The target is the flagellar secretion chaperone FliS, from the Terrabacteria group.

Target sequence: MTMGTNAQRSRYNRDAVLSATPVRLLTMLYDRLLLDLNRAEAAQQRQDWQMASDNLIHAQAIVSELSTSLNVDAWDGGEGLFSLYTYVSTAMVSANTHRDPARTHECISLLEPLRLTWHEAAEMLPAAPAPVARLSGELGIG

Starting minibinder sequence: MTKKQKKKLKKFFKRFLKWYKKFEKYLKKSLGKKDFKKFKKFKKKVKKDAKKVDDPEVAEKYFNQIEDAFFPPEEREEQALRVAKILFENQ

Here is the predicted structure of the unmutated complex.
């Protein structure tokens, strides 16, 4: 077991996430979420149930992180968005257990407009700050 | 607020209201009354604020709230490990 190599990779990935703006992280999570869901729907259509399930489970992990990370009190839309995340999480379980591509497609239809909206929000913000200063602080001066 | 930022905020409101209108009946059936009431309350706020997009306070509120809502600073390090796993590691 080579702890040094895995620890270095994990630290680099963590630092990459920490150096991104919050809106950029949101777009990254939503991009992967919609990729997972599109892959799951395609797999369901060809009856590749293992591939569909793997992608739906990963999509559920992303929604769980979005729900957990959401500070509902900081944004007027937070309670509504939290309710949406609860709904799509349930819908993804249903899509998987019932092998139902229509339920997967419903999740895509609900989430894709939000993905586009977060990308527009990211474009409204200034260019990301220089990551070197932030990464230096995060890399363990402390 | 710049003209570009106002345009993006108007588009943000338009997308949320269009999304809500398209899925309102389904959300009413699929969510419990408590959770649907939260969506209804949010939609009313968005509709009201969309008429005030030229107000710098409204625009600044939405930008700041979006940034603060999704990755609060006090939890960023723990979140960074989870998010990095989700995005970059074995799925």
């Amino acid at each position: 077991m080579t702890m040094g190599t895995n620890a270095q990779r994990s630290r680099y990935n963590r630092d990459a996430v920490l150096s991104a703006t919050p809106v950029r992280l949101l777009t990254m999570l939503y991009d992967r979420l919609l990729l997972d869901l599109n892959r799951a729907e395609a797999a369901q259509q060809r009856q590749d149930w293992q591939m569909a399930s793997d992608n739906l489970i990963h999509a559920q992990a992303i929604v769980s992180e979005l729900s957990t990370s959401l500070n509902v009190d900081a944004w007027d839309g937070g309670e509504g968005l939290f309710s949406l995340y609860t709904y799509v999480s349930t819908a993804m379980v249903s899509a998987n257990t019932h092998r139902d591509p229509a339920r997967t497609h419903e999740c895509i239809s609900l989430l894709e407009p939000l993905r586009l909206t977060w990308h527009e929000a990211a474009e409204m913000l200034p260019a990301a700050p220089a990551p070197v200063a932030r990464l230096s602080g995060e890399l363990g001066i402390g | 607020m710049t003209k570009k930022q106002k345009k993006k905020l108007k588009k943000f409101f338009k997308r949320f209201l269009k999304w809500y209108k398209k899925f309102e009946k389904y959300l009413k059936k699929s969510l419990g009354k408590k959770d649907f009431k939260k969506f209804k309350k949010f939609k009313k706020k968005v509709k009201k604020d969309a008429k005030k997009v030229d107000d710098p306070e409204v625009a600044e509120k939405y930008f700041n709230q979006i940034e603060d809502a999704f990755f609060p600073p006090e939890e960023r390090e723990e979140q960074a490990l989870r998010v990095a796993k989700i995005l970059f590691e074995n799925q």

All structures and binding outcomes here are computed predictions, not laboratory measurements.

## Round 1: Leu87

What happens on swapping Leu87 to Arg in the binder's fourth helix?

Prediction: Computed binding goes down sharply. Leucine rests against the target's Met28 and Leu29, whereas the arginine variant cannot be placed reliably. This greasy patch probably tolerates a charge poorly.

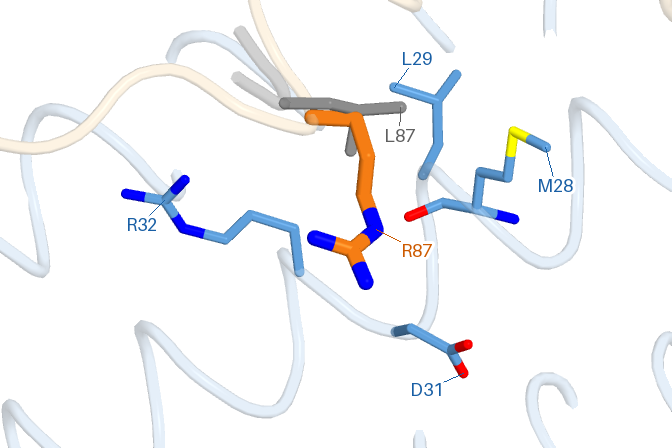
Leu87 to Arg near target Met28, Leu29 and Arg32, with the old side chain gray, the new one orange and target residues blue. Each close-up shows one of several predicted models, with close polar atoms joined by dashes; the text follows the consensus of the predictions, so the two can differ.

## Round 2: Gln65

How does Gln65 to Leu, in the binder's third helix, compare with the start?

Prediction: The swap is predicted to destabilize the complex. Glutamine lies against target Trp75, but leucine only grazes neighboring Ala74. Its branched shape may fit the ring less well, despite being more hydrophobic.

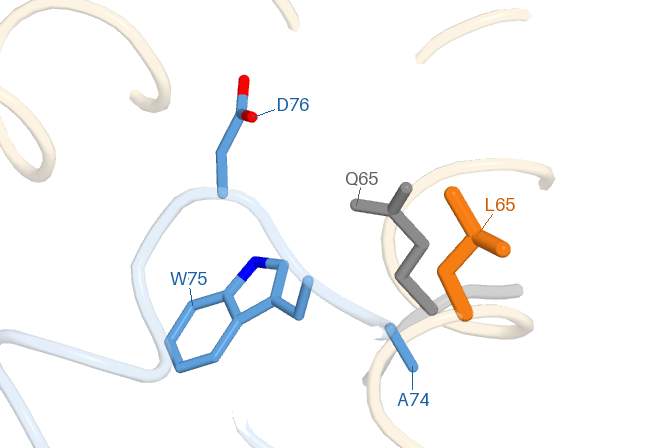
Gln65 to Leu beside target Ala74, Trp75 and Asp76.

## Round 3: Phe39

What does adding a hydroxyl, through Phe39 to Tyr, do in the binder's second helix?

Prediction: Computed binding stays about level, and phenylalanine is retained. It touches target Gly80, while tyrosine finds no lasting partner, suggesting that this contact contributes little.

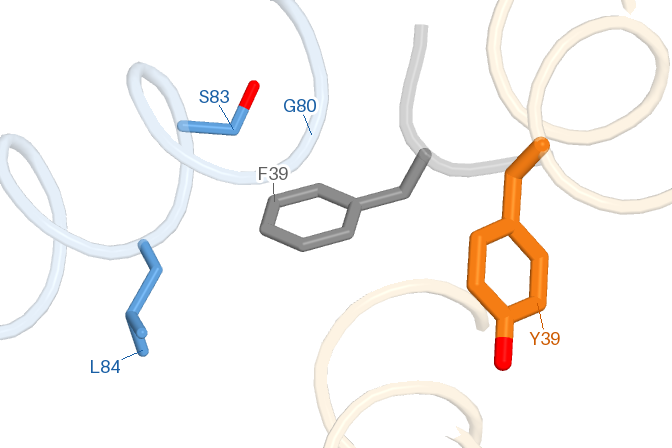
Phe39 to Tyr with target Gly80, Ser83 and Leu84.

## Round 4: Arg82

What follows from Arg82 to Tyr in the binder's fourth helix?

Prediction: Computed binding goes down, so the starting design stands. Arginine forms a salt bridge with target Glu65, and the tyrosine variant has no dependable modelled placement. A neutral ring cannot supply that charge pairing, which may explain the loss.

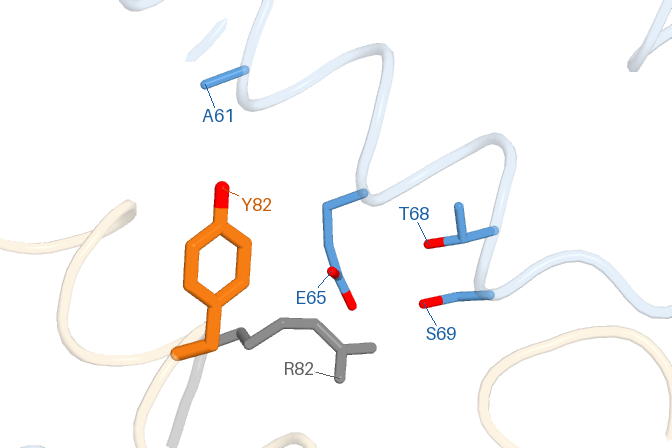
Arg82 to Tyr near target Ala61, Glu65, Thr68 and Ser69.

## Round 5: Leu81

One position earlier in the binder, what is the effect of Leu81 to Glu?

Prediction: This swap is predicted to stabilize the complex and is carried forward. Both side chains lie against target Arg14, but glutamate plausibly suits its positive charge better, although no salt bridge appears. Elsewhere, binder Gln5 gains a hydrogen bond to the backbone of target Met124.

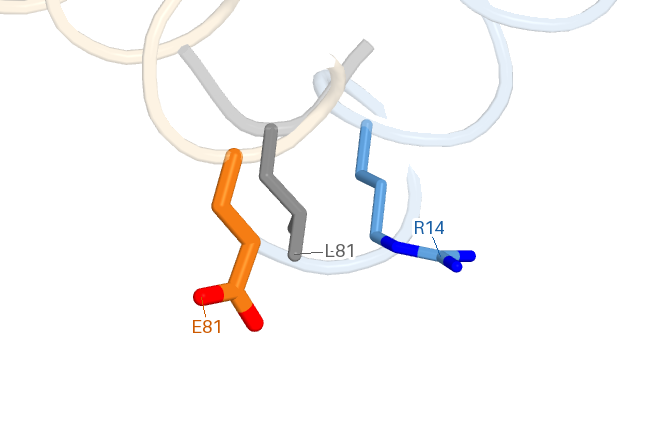
Leu81 to Glu next to target Arg14.

## Round 6: Phe42

With Glu81 in place, how does the binder respond to Phe42 to Trp in its second helix?

Prediction: Computed binding goes down steeply. Either ring meets target Trp75, Asp76 and Gly77, so the local contacts do not explain the drop. The extra bulk may shift the helix, since binder Lys38 loses a salt bridge to target Glu79.

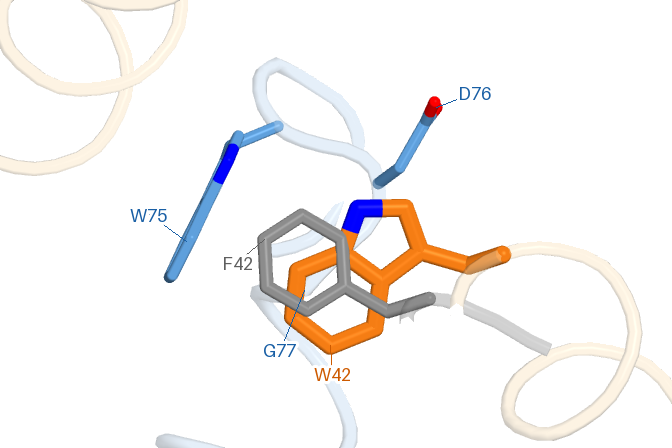
Phe42 to Trp alongside target Trp75, Asp76 and Gly77.

## Round 7: Lys8

What comes of Lys8 to His in the binder's first helix?

Prediction: Computed binding goes up, and His8 joins Glu81 in the best design so far. Histidine gives up lysine's salt bridge to target Glu123, but still touches that residue and Met124 and adds a hydrogen bond to target Glu120. That bond may help, as may new contacts from binder Phe16 to target Trp75 and Thr117.

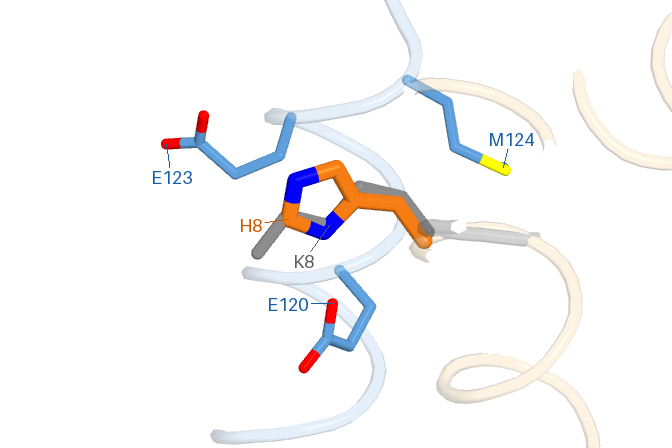
Lys8 to His among target Glu120, Glu123 and Met124.

## Round 8: Phe71

In the loop after the binder's third helix, what does Phe71 to Leu do?

Prediction: Computed binding is essentially unchanged, and the swap is not kept. Phenylalanine reaches target Pro22, Leu25, Leu26 and Leu29 and shares a backbone hydrogen bond with target Ser69. Leucine retains only Pro22. New contacts, such as binder Phe70 with target Pro22, might compensate, though Phe70 loses others.

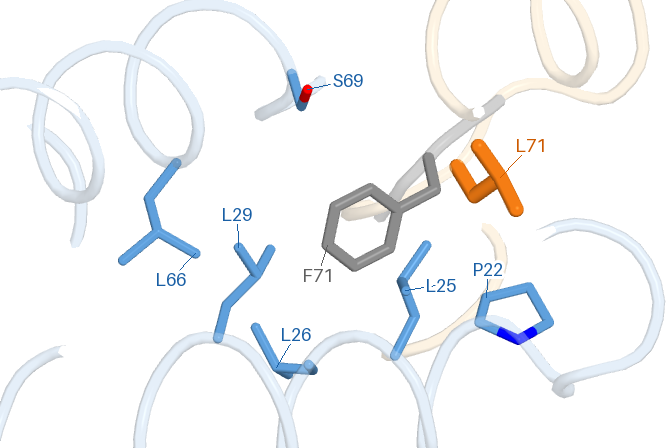
Phe71 to Leu facing target Pro22, Leu25, Leu26, Leu29 and Ser69.

## Round 9: His8

Back in the binder's first helix, how does His8 to Val fare?

Prediction: Valine is predicted to destabilize the complex greatly. On the target it still touches Met124, but loses Glu123 and the hydrogen bond to Glu120. A short, nonpolar side chain seems a poor match for these acidic neighbors.

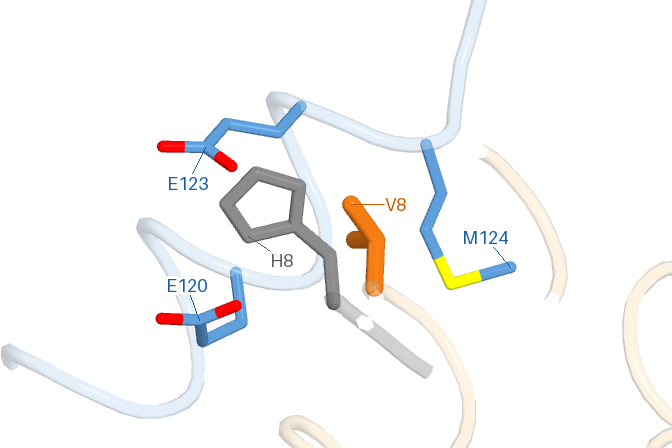
His8 to Val with target Glu120, Glu123 and Met124.

## Round 10: Phe71

What if the binder's loop takes Phe71 to Ile?

Prediction: Computed binding goes down. Isoleucine keeps target Pro22 and Leu25 but loses Leu26, Leu29 and Ser69. Leucine lost more of this patch without a penalty, so the cause may be isoleucine's branching close to the backbone, which could constrain the loop.

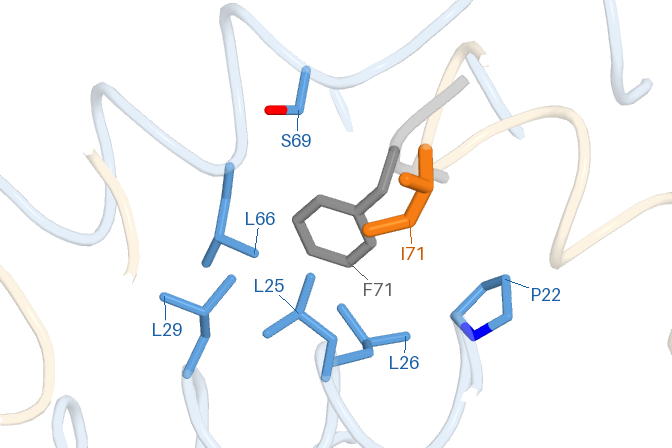
Phe71 to Ile near target Pro22, Leu25, Leu26, Leu29 and Ser69.

## Round 11: Phe16

How does Phe16 to Val, in the binder's first helix, affect the complex?

Prediction: A large destabilization is predicted. Phenylalanine spans target Trp75, Leu114 and Thr117, with a backbone hydrogen bond to the threonine. Valine merely brushes Thr117 and probably leaves a hydrophobic space unfilled.

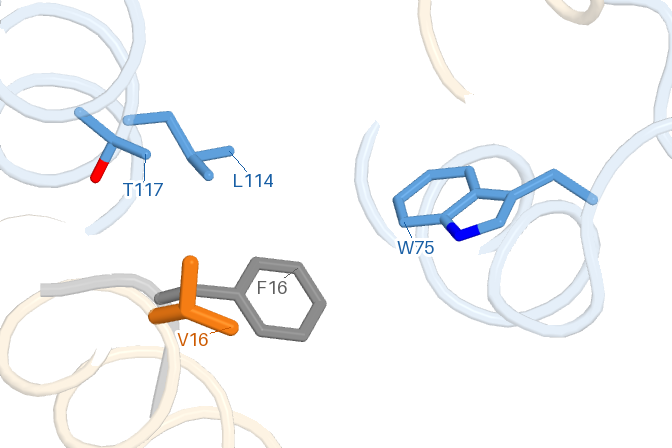
Phe16 to Val beside target Trp75, Leu114 and Thr117.

## Round 12: Arg76

What results from Arg76 to Ile in the binder's fourth helix?

Prediction: Relative to the best design so far, computed binding goes down. Arginine hydrogen-bonds to the target backbone at Val17, Leu18 and Ala20. Isoleucine instead leans on target Pro22 and Leu25, and this nonpolar contact apparently cannot replace those bonds.

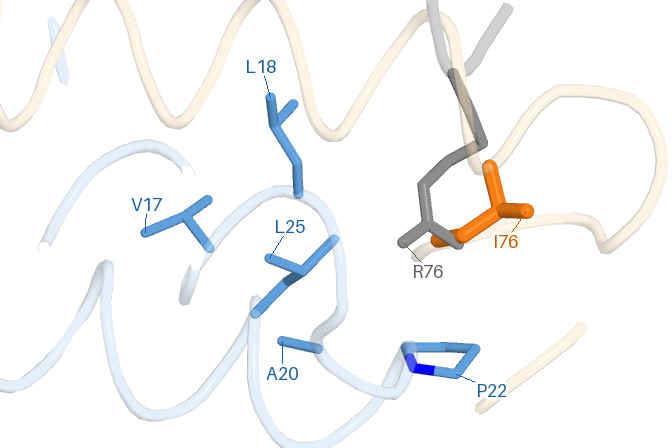
Arg76 to Ile with target Val17, Leu18, Ala20, Pro22 and Leu25.

## Round 13: His8

What does a different ring, His8 to Tyr, do in the binder's first helix?

Prediction: It is predicted to destabilize the complex severely. Tyrosine touches target Glu120, Glu123 and Met124 but, like valine, lacks the hydrogen bond to Glu120. Lysine and histidine each made a polar link to this acidic patch, which seems to matter more than simply covering it.

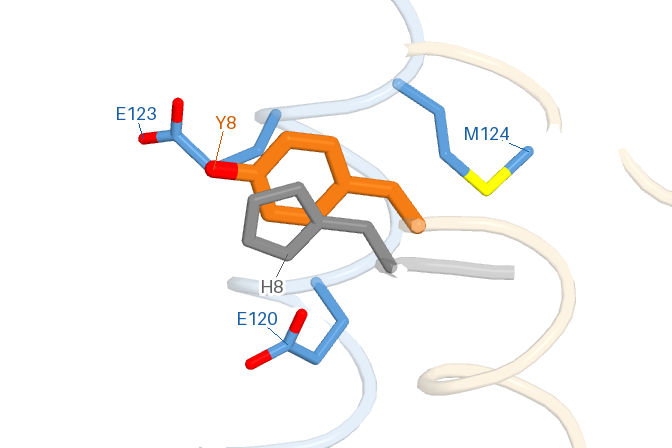
His8 to Tyr among target Glu120, Glu123 and Met124.

## Round 14: Phe71

Where does Phe71 to Ser, in the binder's loop, leave the design?

Prediction: Computed binding hardly moves, and phenylalanine stays. Serine gives up the ring's hydrophobic contacts, while both it and binder Asp68 gain backbone hydrogen bonds with target Asn71. These may offset the loss. As with leucine, the ring looks dispensable.

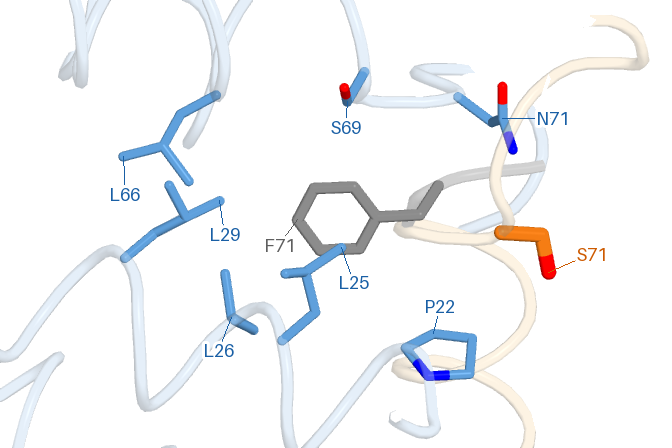
Phe71 to Ser near target Pro22, Leu25, Leu26, Leu29, Ser69 and Asn71.

## Round 15: Arg76

How does the binder's fourth helix take Arg76 to His?

Prediction: Histidine is predicted to destabilize the complex. On the target, it keeps the hydrogen bond to Ala20's backbone and touches Pro22 and Leu25, but loses the bonds to Val17 and Leu18. As with isoleucine, arginine's reach and multiple donors appear to be missed.

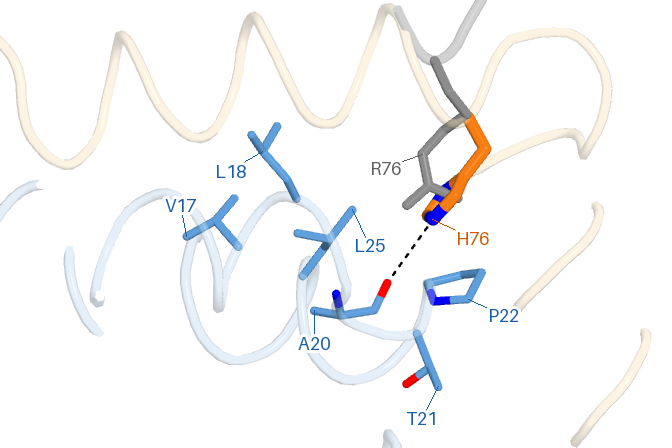
Arg76 to His beside target Val17, Leu18, Ala20, Pro22 and Leu25.

## Round 16: Glu67

What does reversing a charge, with Glu67 to Lys, do in the binder's third helix?

Prediction: The reversal sends computed binding down. Both residues touch target Pro22, so the direct contact offers no explanation. The cost may be indirect, as binder Ile66 leaves target Val23 and binder Tyr26 loses a hydrogen bond to target Glu106.

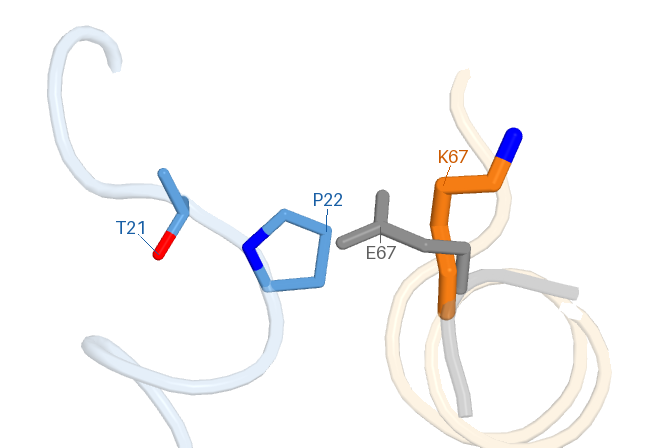
Glu67 to Lys next to target Thr21 and Pro22.

## Round 17: Lys38

What is the effect of Lys38 to His in the binder's second helix?

Prediction: The swap is predicted to stabilize the complex and is kept. In the best design so far, lysine has no persistent target partner, whereas histidine sits against target Glu79 and hydrogen-bonds to it. The less flexible side chain may hold this contact more easily. Binder Tyr26 also gains a hydrogen bond to target Tyr87, though binder Phe16 loses contacts.

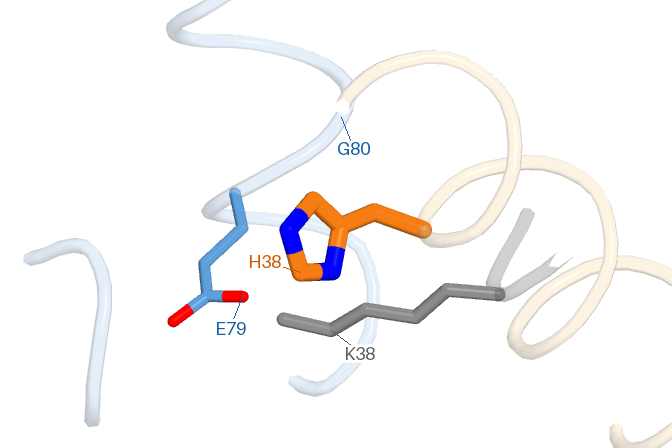
Lys38 to His near target Glu79 and Gly80, with the old binder laid onto the new pose.

## What FliS wants from a binder

The best design overall combines Leu81 to Glu, Lys8 to His and Lys38 to His, and its computed binding is far above that of the start.

Final sequence: MTKKQKKHLKKFFKRFLKWYKKFEKYLKKSLGKKDFKHFKKFKKKVKKDAKKVDDPEVAEKYFNQIEDAFFPPEEREEQAERVAKILFENQ

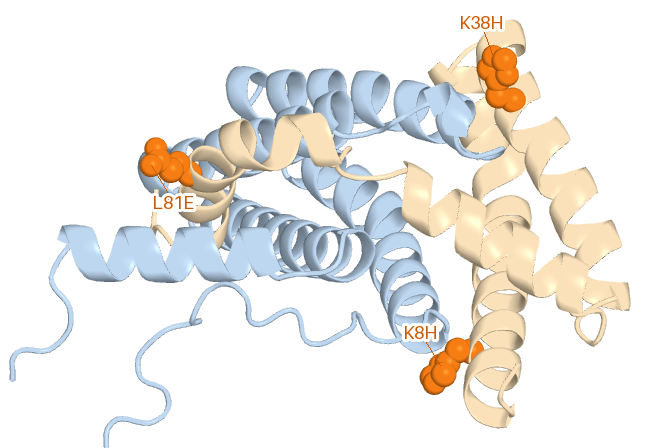
The whole final complex, with the target pale blue, the binder pale orange and side chains that differ from the start as orange spheres.

The predictions favor polar partners for the target's charged residues: histidines at binder positions 8 and 38 for target Glu120 and Glu79, glutamate at 81 near target Arg14, and arginine at 82 for target Glu65. They also favor keeping binder Arg76, Gln65 and Glu67.

Among the binder's hydrophobic residues, the predictions strongly prefer Leu87, Phe42 and Phe16 to the replacements tried, although Phe16, like Arg76, shows no steady contact in the final model. Binder Phe12, Trp19 and Phe70 also line the modelled interface but are untested. Position 39 tolerates tyrosine, and position 71 accepts leucine or serine.

The predictions argue most against arginine at binder position 87, tryptophan at 42, valine at 16, and valine or tyrosine at 8, and less strongly against isoleucine at 71. Overall, they favor matching shape and polar chemistry over simply adding bulk or hydrophobicity.